Mutating a helical minibinder against acidic phospholipase A2 CM-II

The surface covered by the binder, on the acidic phospholipase A2 CM-II of Bitis vipers, was a stretch of short helices and loops where exposed aromatic side chains lay among polar and charged ones. The binder was a three-helix protein of 71 residues. All structures and outcomes here were computed, so each change in binding is a prediction and not a measurement.

Target sequence: DLTQFGNMINKMGQSVFDYIYYGCYCGWGGQGKPRDATDRCCFVHDCCYGKMGTYDTKWTSYKYEFQDGDIICGDKDPQKKELCECDRVAAICFANSRNTYNSKYFGYSSSKCTETEQC

Starting binder: DDELLKEIFDLIDEFNKLPKSSKKNKKAAKELAKELKKKAKKFEKNNDEKNAKKFIKDLKKIIKKLKKVIQ

Folding the sequences together gives this model.
């Protein structure tokens, strides 16, 4: 669920609140082309959730662990494991992209988000 | 407390879904988003139940301000 995703982000060294309204894709379903590496993390995450169709990606809880700086998605339910992997990839992506995070993209106008990239 | 955290994320989602694309409300929406981020960072530093309830109250005020701006 989203609280588990937030915990992953925090465990990887980032604040979840840096990503609640960023670029064209961080925060809610978006449009346009991702603005930078961080925004692309969100684009990929949105695509990952989209592949799960009508599954409750926001509030379904899964089993996971933190081990040696890594996130282990060990849920036996395949859909819960897939959801966990979507979140894990994004949390790692945010940490790996931190050095180019730019506050100019926080609160970014959707009117600048044109030429929608397809998953 | 999972219920308070869920309410916080639901309110953030509500803020994000409000239309902000017009030239009139772009600047006001950006300033309200900055205020939201500041309040969220303060809550993150000390996330007990009292501060969660205060953050929820602050979120509701921010959403109300944005709704007034966008008509």
């Amino acid at each position: 669920d989203l609280t588990q995703f937030g915990n992953m982000i925090n465990k990887m060294g980032q604040s979840v609140f840096d990503y609640i309204y960023y670029g064209c894709y961080c925060g809610w379903g978006g449009q346009g082309k991702p603005r930078d590496a961080t925004d692309r993390c969100c684009f990929v995450h949105d695509c990952c959730y989209g592949k799960m169709g009508t599954y409750d990606t926001k509030w379904t809880s899964y089993k996971y662990e933190f081990q040696d700086g890594d996130i282990i998605c060990g849920d036996k339910d395949p859909q819960k494991k897939e959801l966990c992997e979507c979140d894990r990839v994004a949390a790692i992506c945010f940490a790996n992209s931190r050095n180019t995070y730019n506050s100019k993209y926080f609160g970014y106008s959707s009117s600048k988000c044109t030429e929608t990239e397809q998953c | 407390d999972d219920e308070l955290l869920k309410e916080i994320f639901d309110l953030i989602d509500e803020f994000n879904k409000l239309p902000k694309s017009s030239k009139k409300n772009k600047k006001a929406a950006k300033e309200l988003a900055k205020e939201l981020k500041k309040k969220a960072k303060k809550f993150e530093k000390n996330n007990d139940e009292k501060n969660a309830k205060k953050f929820i109250k602050d979120l509701k005020k921010i959403i109300k301000k944005l709704k007034k701006v966008i008509q």

At the start, the binder's first helix ran past the target's Thr3, Trp28, Lys58 and Trp59, while its second faced Ser15, Asp18, Tyr21 and Phe106. All three helices touched the target's Phe17. Each variant was made from the best design so far, called the template, and compared with it.

Lys30Arg, in the binder's second helix, left computed binding about level. The lysine had hydrogen-bonded to the backbone of the target's Phe106, and arginine's broader guanidinium group reached the backbone of Ser103 and Lys104 as well. Such bonds at an exposed loop compete with water, which may be why they brought no benefit. The template was unchanged.

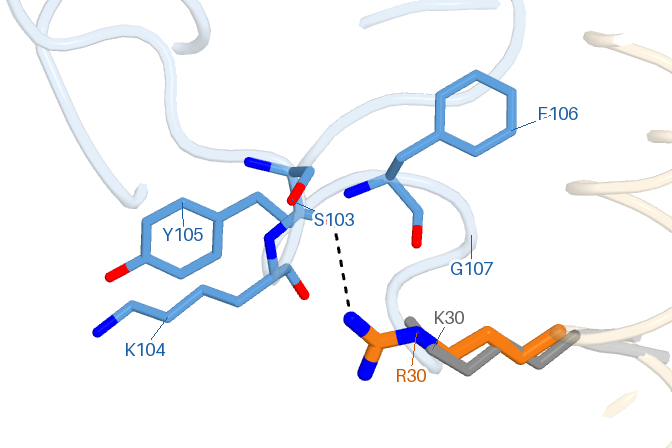
Lys30Arg beside target residues Ser103 to Gly107, with the old side chain in gray, the new one in orange and the target's residues in blue. The close-ups each come from a single predicted structure, whose polar contacts are dashed; a bond that most other predictions lack is treated as absent in the text.

Leu5Phe and Lys30Glu together made the binder less likely to bind, by the model. Leu5, in the first helix, had only grazed the target's Thr3, and Lys30 had donated a hydrogen bond to the Phe106 backbone, which glutamate cannot do. No reliable bound arrangement emerged, so neither mutation could be singled out, and both were dropped.

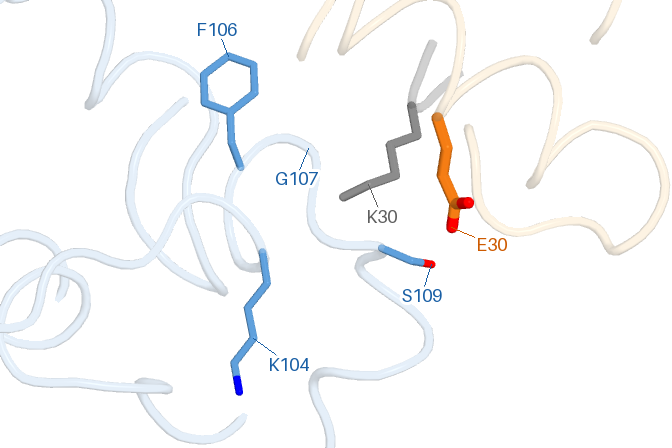
Lys30Glu with the target's Lys104, Phe106, Gly107 and Ser109.

With Ala40Gly, in the second helix, computed binding rose sharply. Alanine had rested against the target's Phe17, whereas glycine hardly met it. Elsewhere, the binder's Phe9 gained contact with the target's Leu2, and its Ala33 and Lys34 with Phe106, although its Lys37 lost a salt bridge to Asp18. Glycine usually costs a helix some stability, but removing the methyl group may have let this one settle more closely around the ring. The variant became the template.

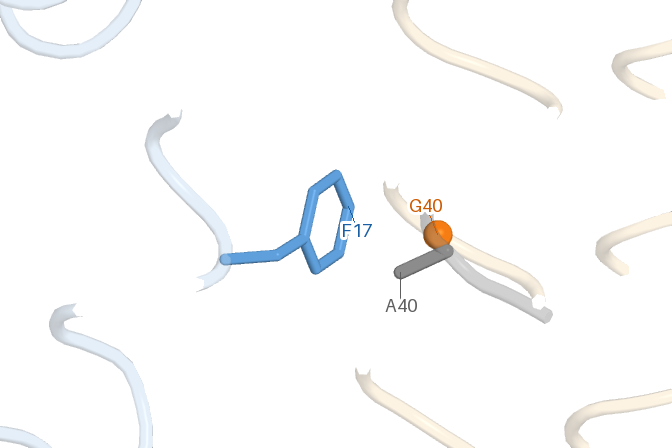
Ala40Gly next to the target's Phe17.

Phe55Val, in the third helix, was expected to hurt. The binder's phenylalanine had lain against the target's Phe17, and the shorter valine made no lasting contact with the target. New contacts from the first two helices did not compensate. Phe17 apparently benefited from a large neighbor on this side, and Phe55 was kept.

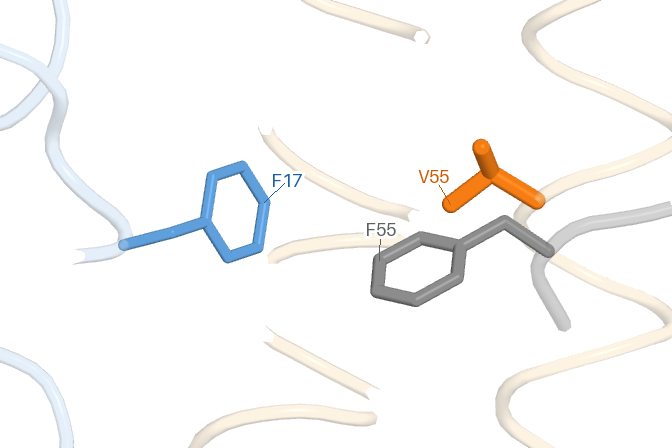
Phe55Val next to the target's Phe17.

Computed binding fell steeply with Glu44Asn, in the second helix. In the template, the glutamate hydrogen-bonded to the target's Asn10, Ser15 and the backbone of Val16, while also lying against Phe17. Asparagine held on to Ser15 and Phe17 but lost Asn10 and Val16. Shorter and uncharged, it seemed unable to span this group of hydrogen-bond donors, and it was not carried forward.

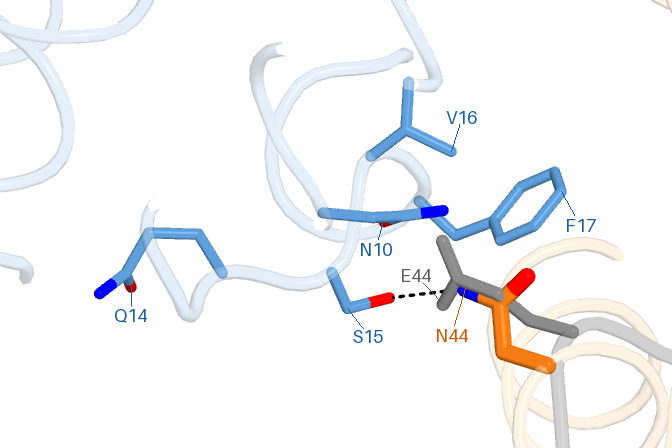
Glu44Asn among the target's Asn10, Gln14, Ser15, Val16 and Phe17.

Gln71Ala made no appreciable difference to computed binding. This was the binder's last residue, and neither side chain held any steady contact with the target, so there was little at the interface to gain or lose. The template kept its glutamine.

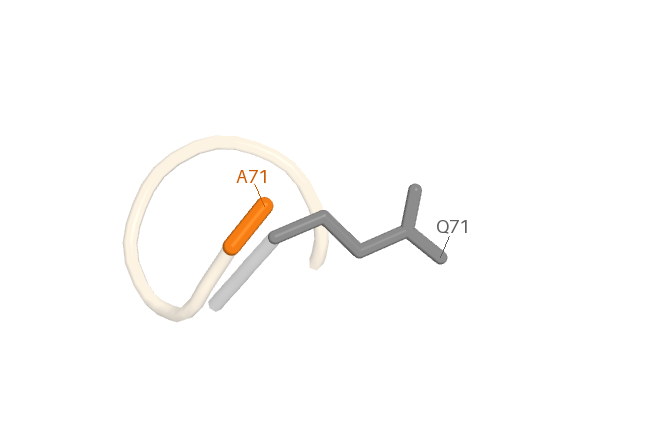
Gln71Ala, with no target residue near enough to be drawn.

Lys17Arg, in the first helix, made the design more likely to bind, by the model. The lysine had no consistent partner in the template, and the arginine sat near the target's Lys58, a pairing of like charges that does not explain a gain. The benefit may have been indirect: the binder's Phe9 exchanged its contact with the target's Trp59 for Gly6 and Val16, while the binder's Asp10 came against Trp59. Arg17 joined Gly40 in the template.

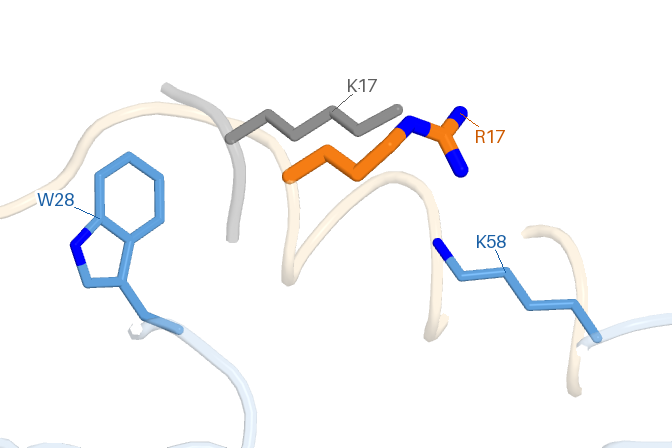
Lys17Arg near the target's Trp28 and Lys58.

Lys6Arg, earlier in the same helix, was expected neither to help nor to hurt. Both side chains lay against the target's Trp59, as long, positively charged residues often do on an aromatic ring. The binder's Phe9 also regained that tryptophan, without apparent benefit, and Lys6 stayed.

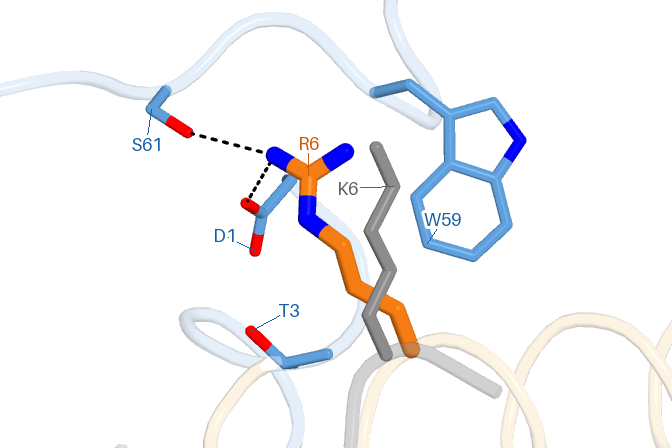
Lys6Arg with the target's Asp1, Thr3, Trp59 and Ser61.

Lys37Leu, in the second helix, left the binder much less likely to bind, by the model. In this template the lysine lay along the target's Phe17 and Phe106 and once more formed a salt bridge with Asp18. Leucine preserved the aromatic contacts but could not pair with the aspartate, and the binder's Lys41 slipped away from the target's Ser15. A positive tip near Asp18 probably mattered, though the bridge alone was an incomplete explanation, since Ala40Gly had done well despite losing it. Lys37 was retained.

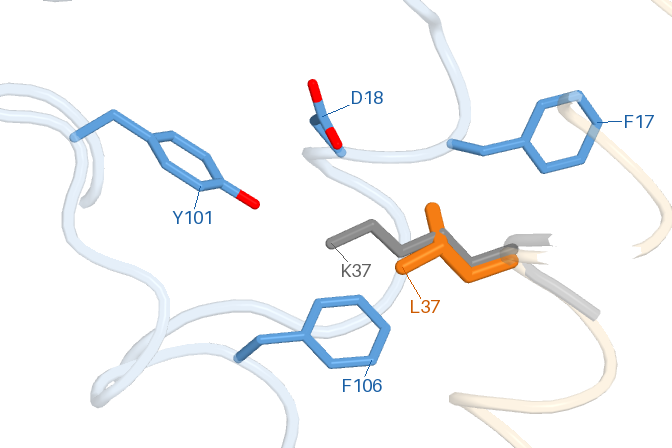
Lys37Leu among the target's Phe17, Asp18, Tyr101 and Phe106.

The pair Leu5Thr and Glu44Val was expected to hurt badly. Threonine only brushed the target's Thr3, against which the template's leucine now packed. Valine still touched the target's Phe17 but had no polar group for Asn10, Ser15 or the Val16 backbone. That loss echoed Glu44Asn and was a plausible cause, although the two mutations were not separated. Neither was kept.

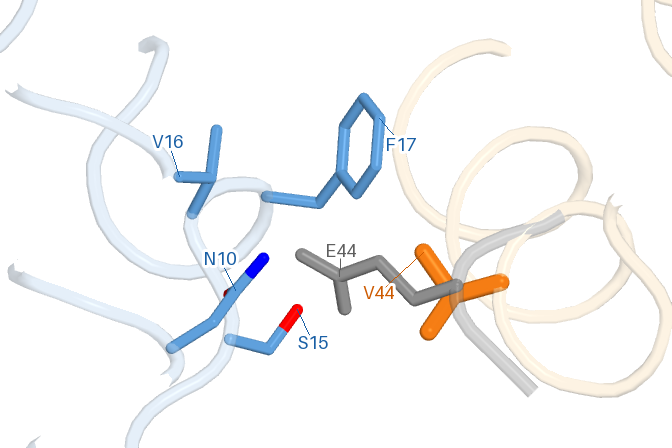
Glu44Val with the target's Asn10, Ser15, Val16 and Phe17.

When Asp13Gln was combined with Glu44Tyr, computed binding dropped a long way. The binder's Asp13, in the first helix, had formed a salt bridge with the target's Lys58, which a neutral glutamine cannot make, and tyrosine put a bulky ring in place of the carboxylate facing Asn10 and Ser15. The model found no dependable placement for this variant, leaving the share of each mutation unknown. The template stood.

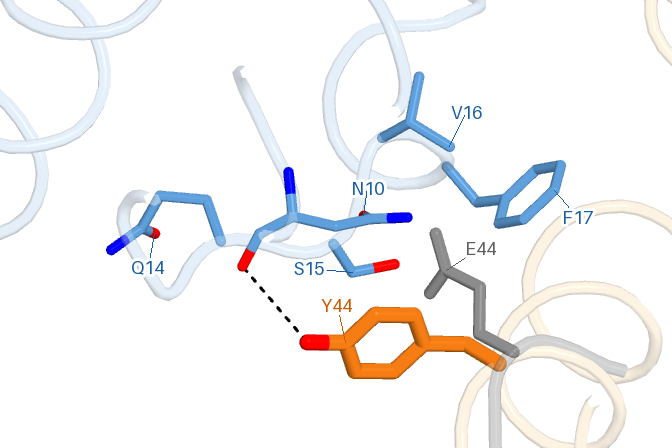
Glu44Tyr with the target's Asn10, Gln14, Ser15, Val16 and Phe17.

Lys37Arg with Glu44Met was far less likely to bind than the template, by the model. Arginine stayed on the target's Phe17 and Phe106 but, despite its charge, made no salt bridge with Asp18. Methionine, roughly as long as glutamate, kept the Phe17 contact and none of the hydrogen bonds. The binder's Phe9 also lost the target's Leu2 and Gly6. Either mutation could have contributed, and both were discarded.

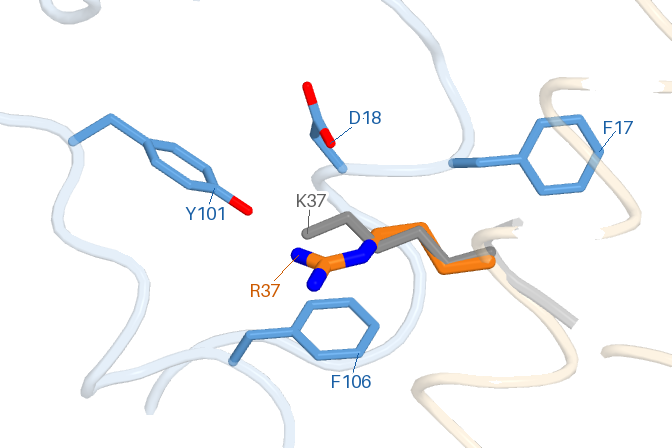
Lys37Arg among the target's Phe17, Asp18, Tyr101 and Phe106.

Glu44Lys on its own sent computed binding down heavily. It replaced a hydrogen-bond acceptor with a positively charged donor opposite the target's Asn10, Ser15 and Val16 backbone. The bound arrangement was too uncertain for new contacts to be read, but the result suggested that a long side chain was not enough without suitable chemistry at its tip. Glu44 remained.

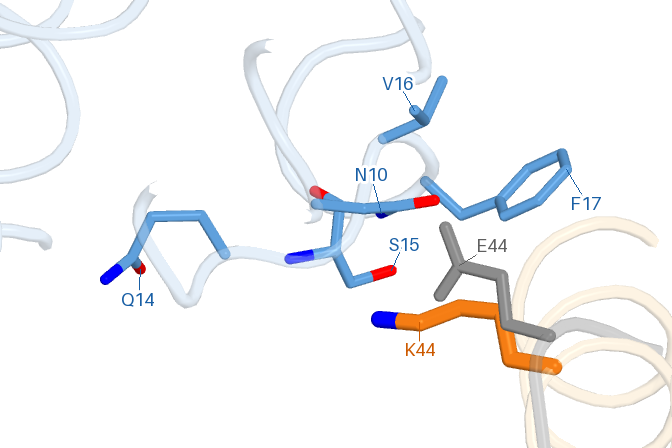
Glu44Lys, with the variant laid onto the template's pose, beside the target's Asn10, Gln14, Ser15, Val16 and Phe17.

Gly40Val and Lys41His, neighbors in the second helix, were together expected to hurt severely. Valine added a branched side chain beside the target's Phe17, where even alanine had done worse than glycine. The shorter, mostly neutral histidine replaced a lysine that touched the target's Ser15 and formed a salt bridge with Asp18. Crowding and loss of charge were both possible causes, but no trustworthy complex was obtained to tell them apart. The pair was set aside.

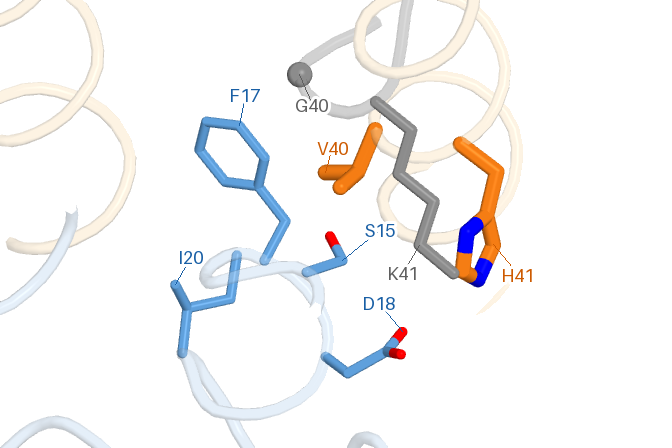
Gly40Val and Lys41His with the target's Ser15, Phe17, Asp18 and Ile20.

Glu44Asp lowered computed binding. Aspartate kept the negative charge, the hydrogen bond to the target's Ser15 and the contact with Phe17, but, being one methylene shorter, no longer reached Asn10 or the Val16 backbone. The penalty was milder than with asparagine on an earlier template, hinting that charge and reach both counted. The template kept glutamate.

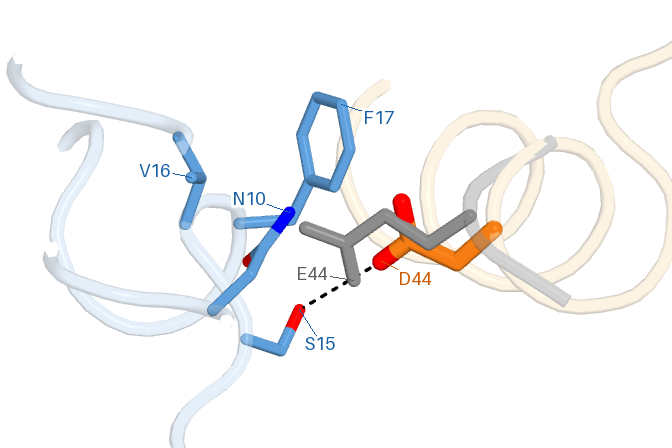
Glu44Asp with the target's Asn10, Ser15, Val16 and Phe17.

Asp10Glu and Asn16Val, both in the first helix, were expected to help. Glutamate lay against the target's Trp59 much as aspartate had. The asparagine had touched only the target's Gly27 in the template, whereas valine also met Ile20 and Trp28, a hydrophobic patch suited to its methyl groups. The binder's Lys26 gained a hydrogen bond to the target's Ser109, and its Lys37 again lost the Asp18 salt bridge. The added packing offered a reasonable explanation, but neither mutation was tried alone. Both entered the template.

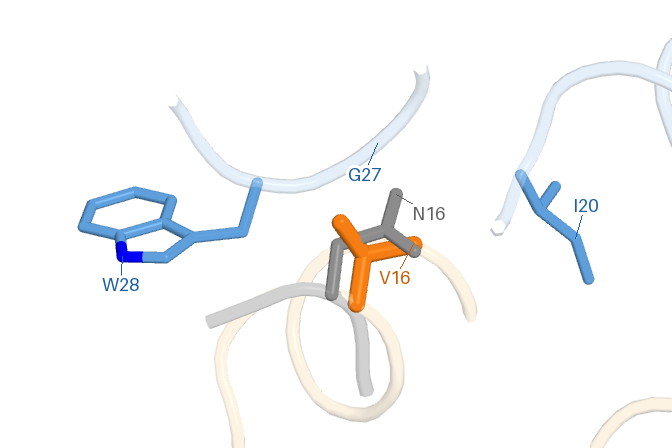
Asn16Val against the target's Ile20, Gly27 and Trp28.

That template was the best design overall, carrying Asp10Glu, Asn16Val, Lys17Arg and Ala40Gly. By the model, it was far more likely to bind than the starting design, and its interface was predicted with confidence.

Final binder: DDELLKEIFELIDEFVRLPKSSKKNKKAAKELAKELKKKGKKFEKNNDEKNAKKFIKDLKKIIKKLKKVIQ

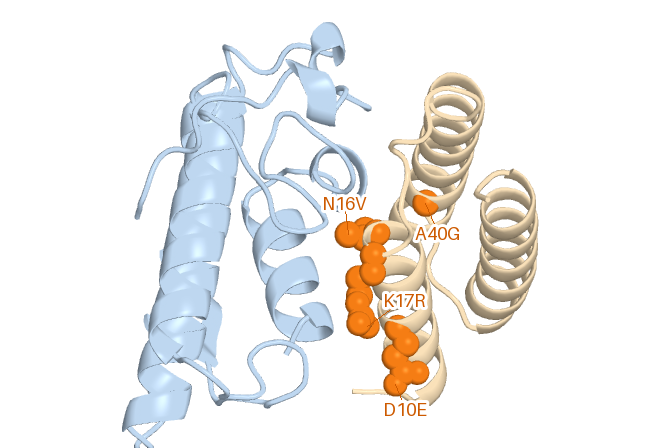
The whole final complex, with the target in pale blue, the binder in pale orange and the side chains that differ from the start as orange spheres.

The predictions favored a binder that enclosed the target's Phe17 while leaving it room: glycine at binder position 40, a large ring at 55, and Ile12, Leu36 and Lys37 alongside. Next to that, they favored glutamate at 44, whose carboxylate reached the target's Asn10, Ser15 and Val16 backbone. Lysine was preferred to leucine at 37, lying across the target's Phe17 and Phe106, while Lys41 supplied the salt bridge to Asp18 in the final design.

Along the first helix, the favored design spread Phe9 over the target's Leu2, Thr3, Gly6, Val16 and Trp59 and paired Asp13 with Lys58, though neither position was tested alone. Arginine was preferred at 17, and valine at 16, facing the target's Ile20 and Trp28, was favored in combination with glutamate at 10. Arginine at 6 or 30 and alanine at 71 offered no predicted gain. The changes to avoid, by the model, were shortening Glu44 or removing or reversing its charge, replacing Lys37 with leucine, shrinking Phe55 and putting a side chain back at position 40.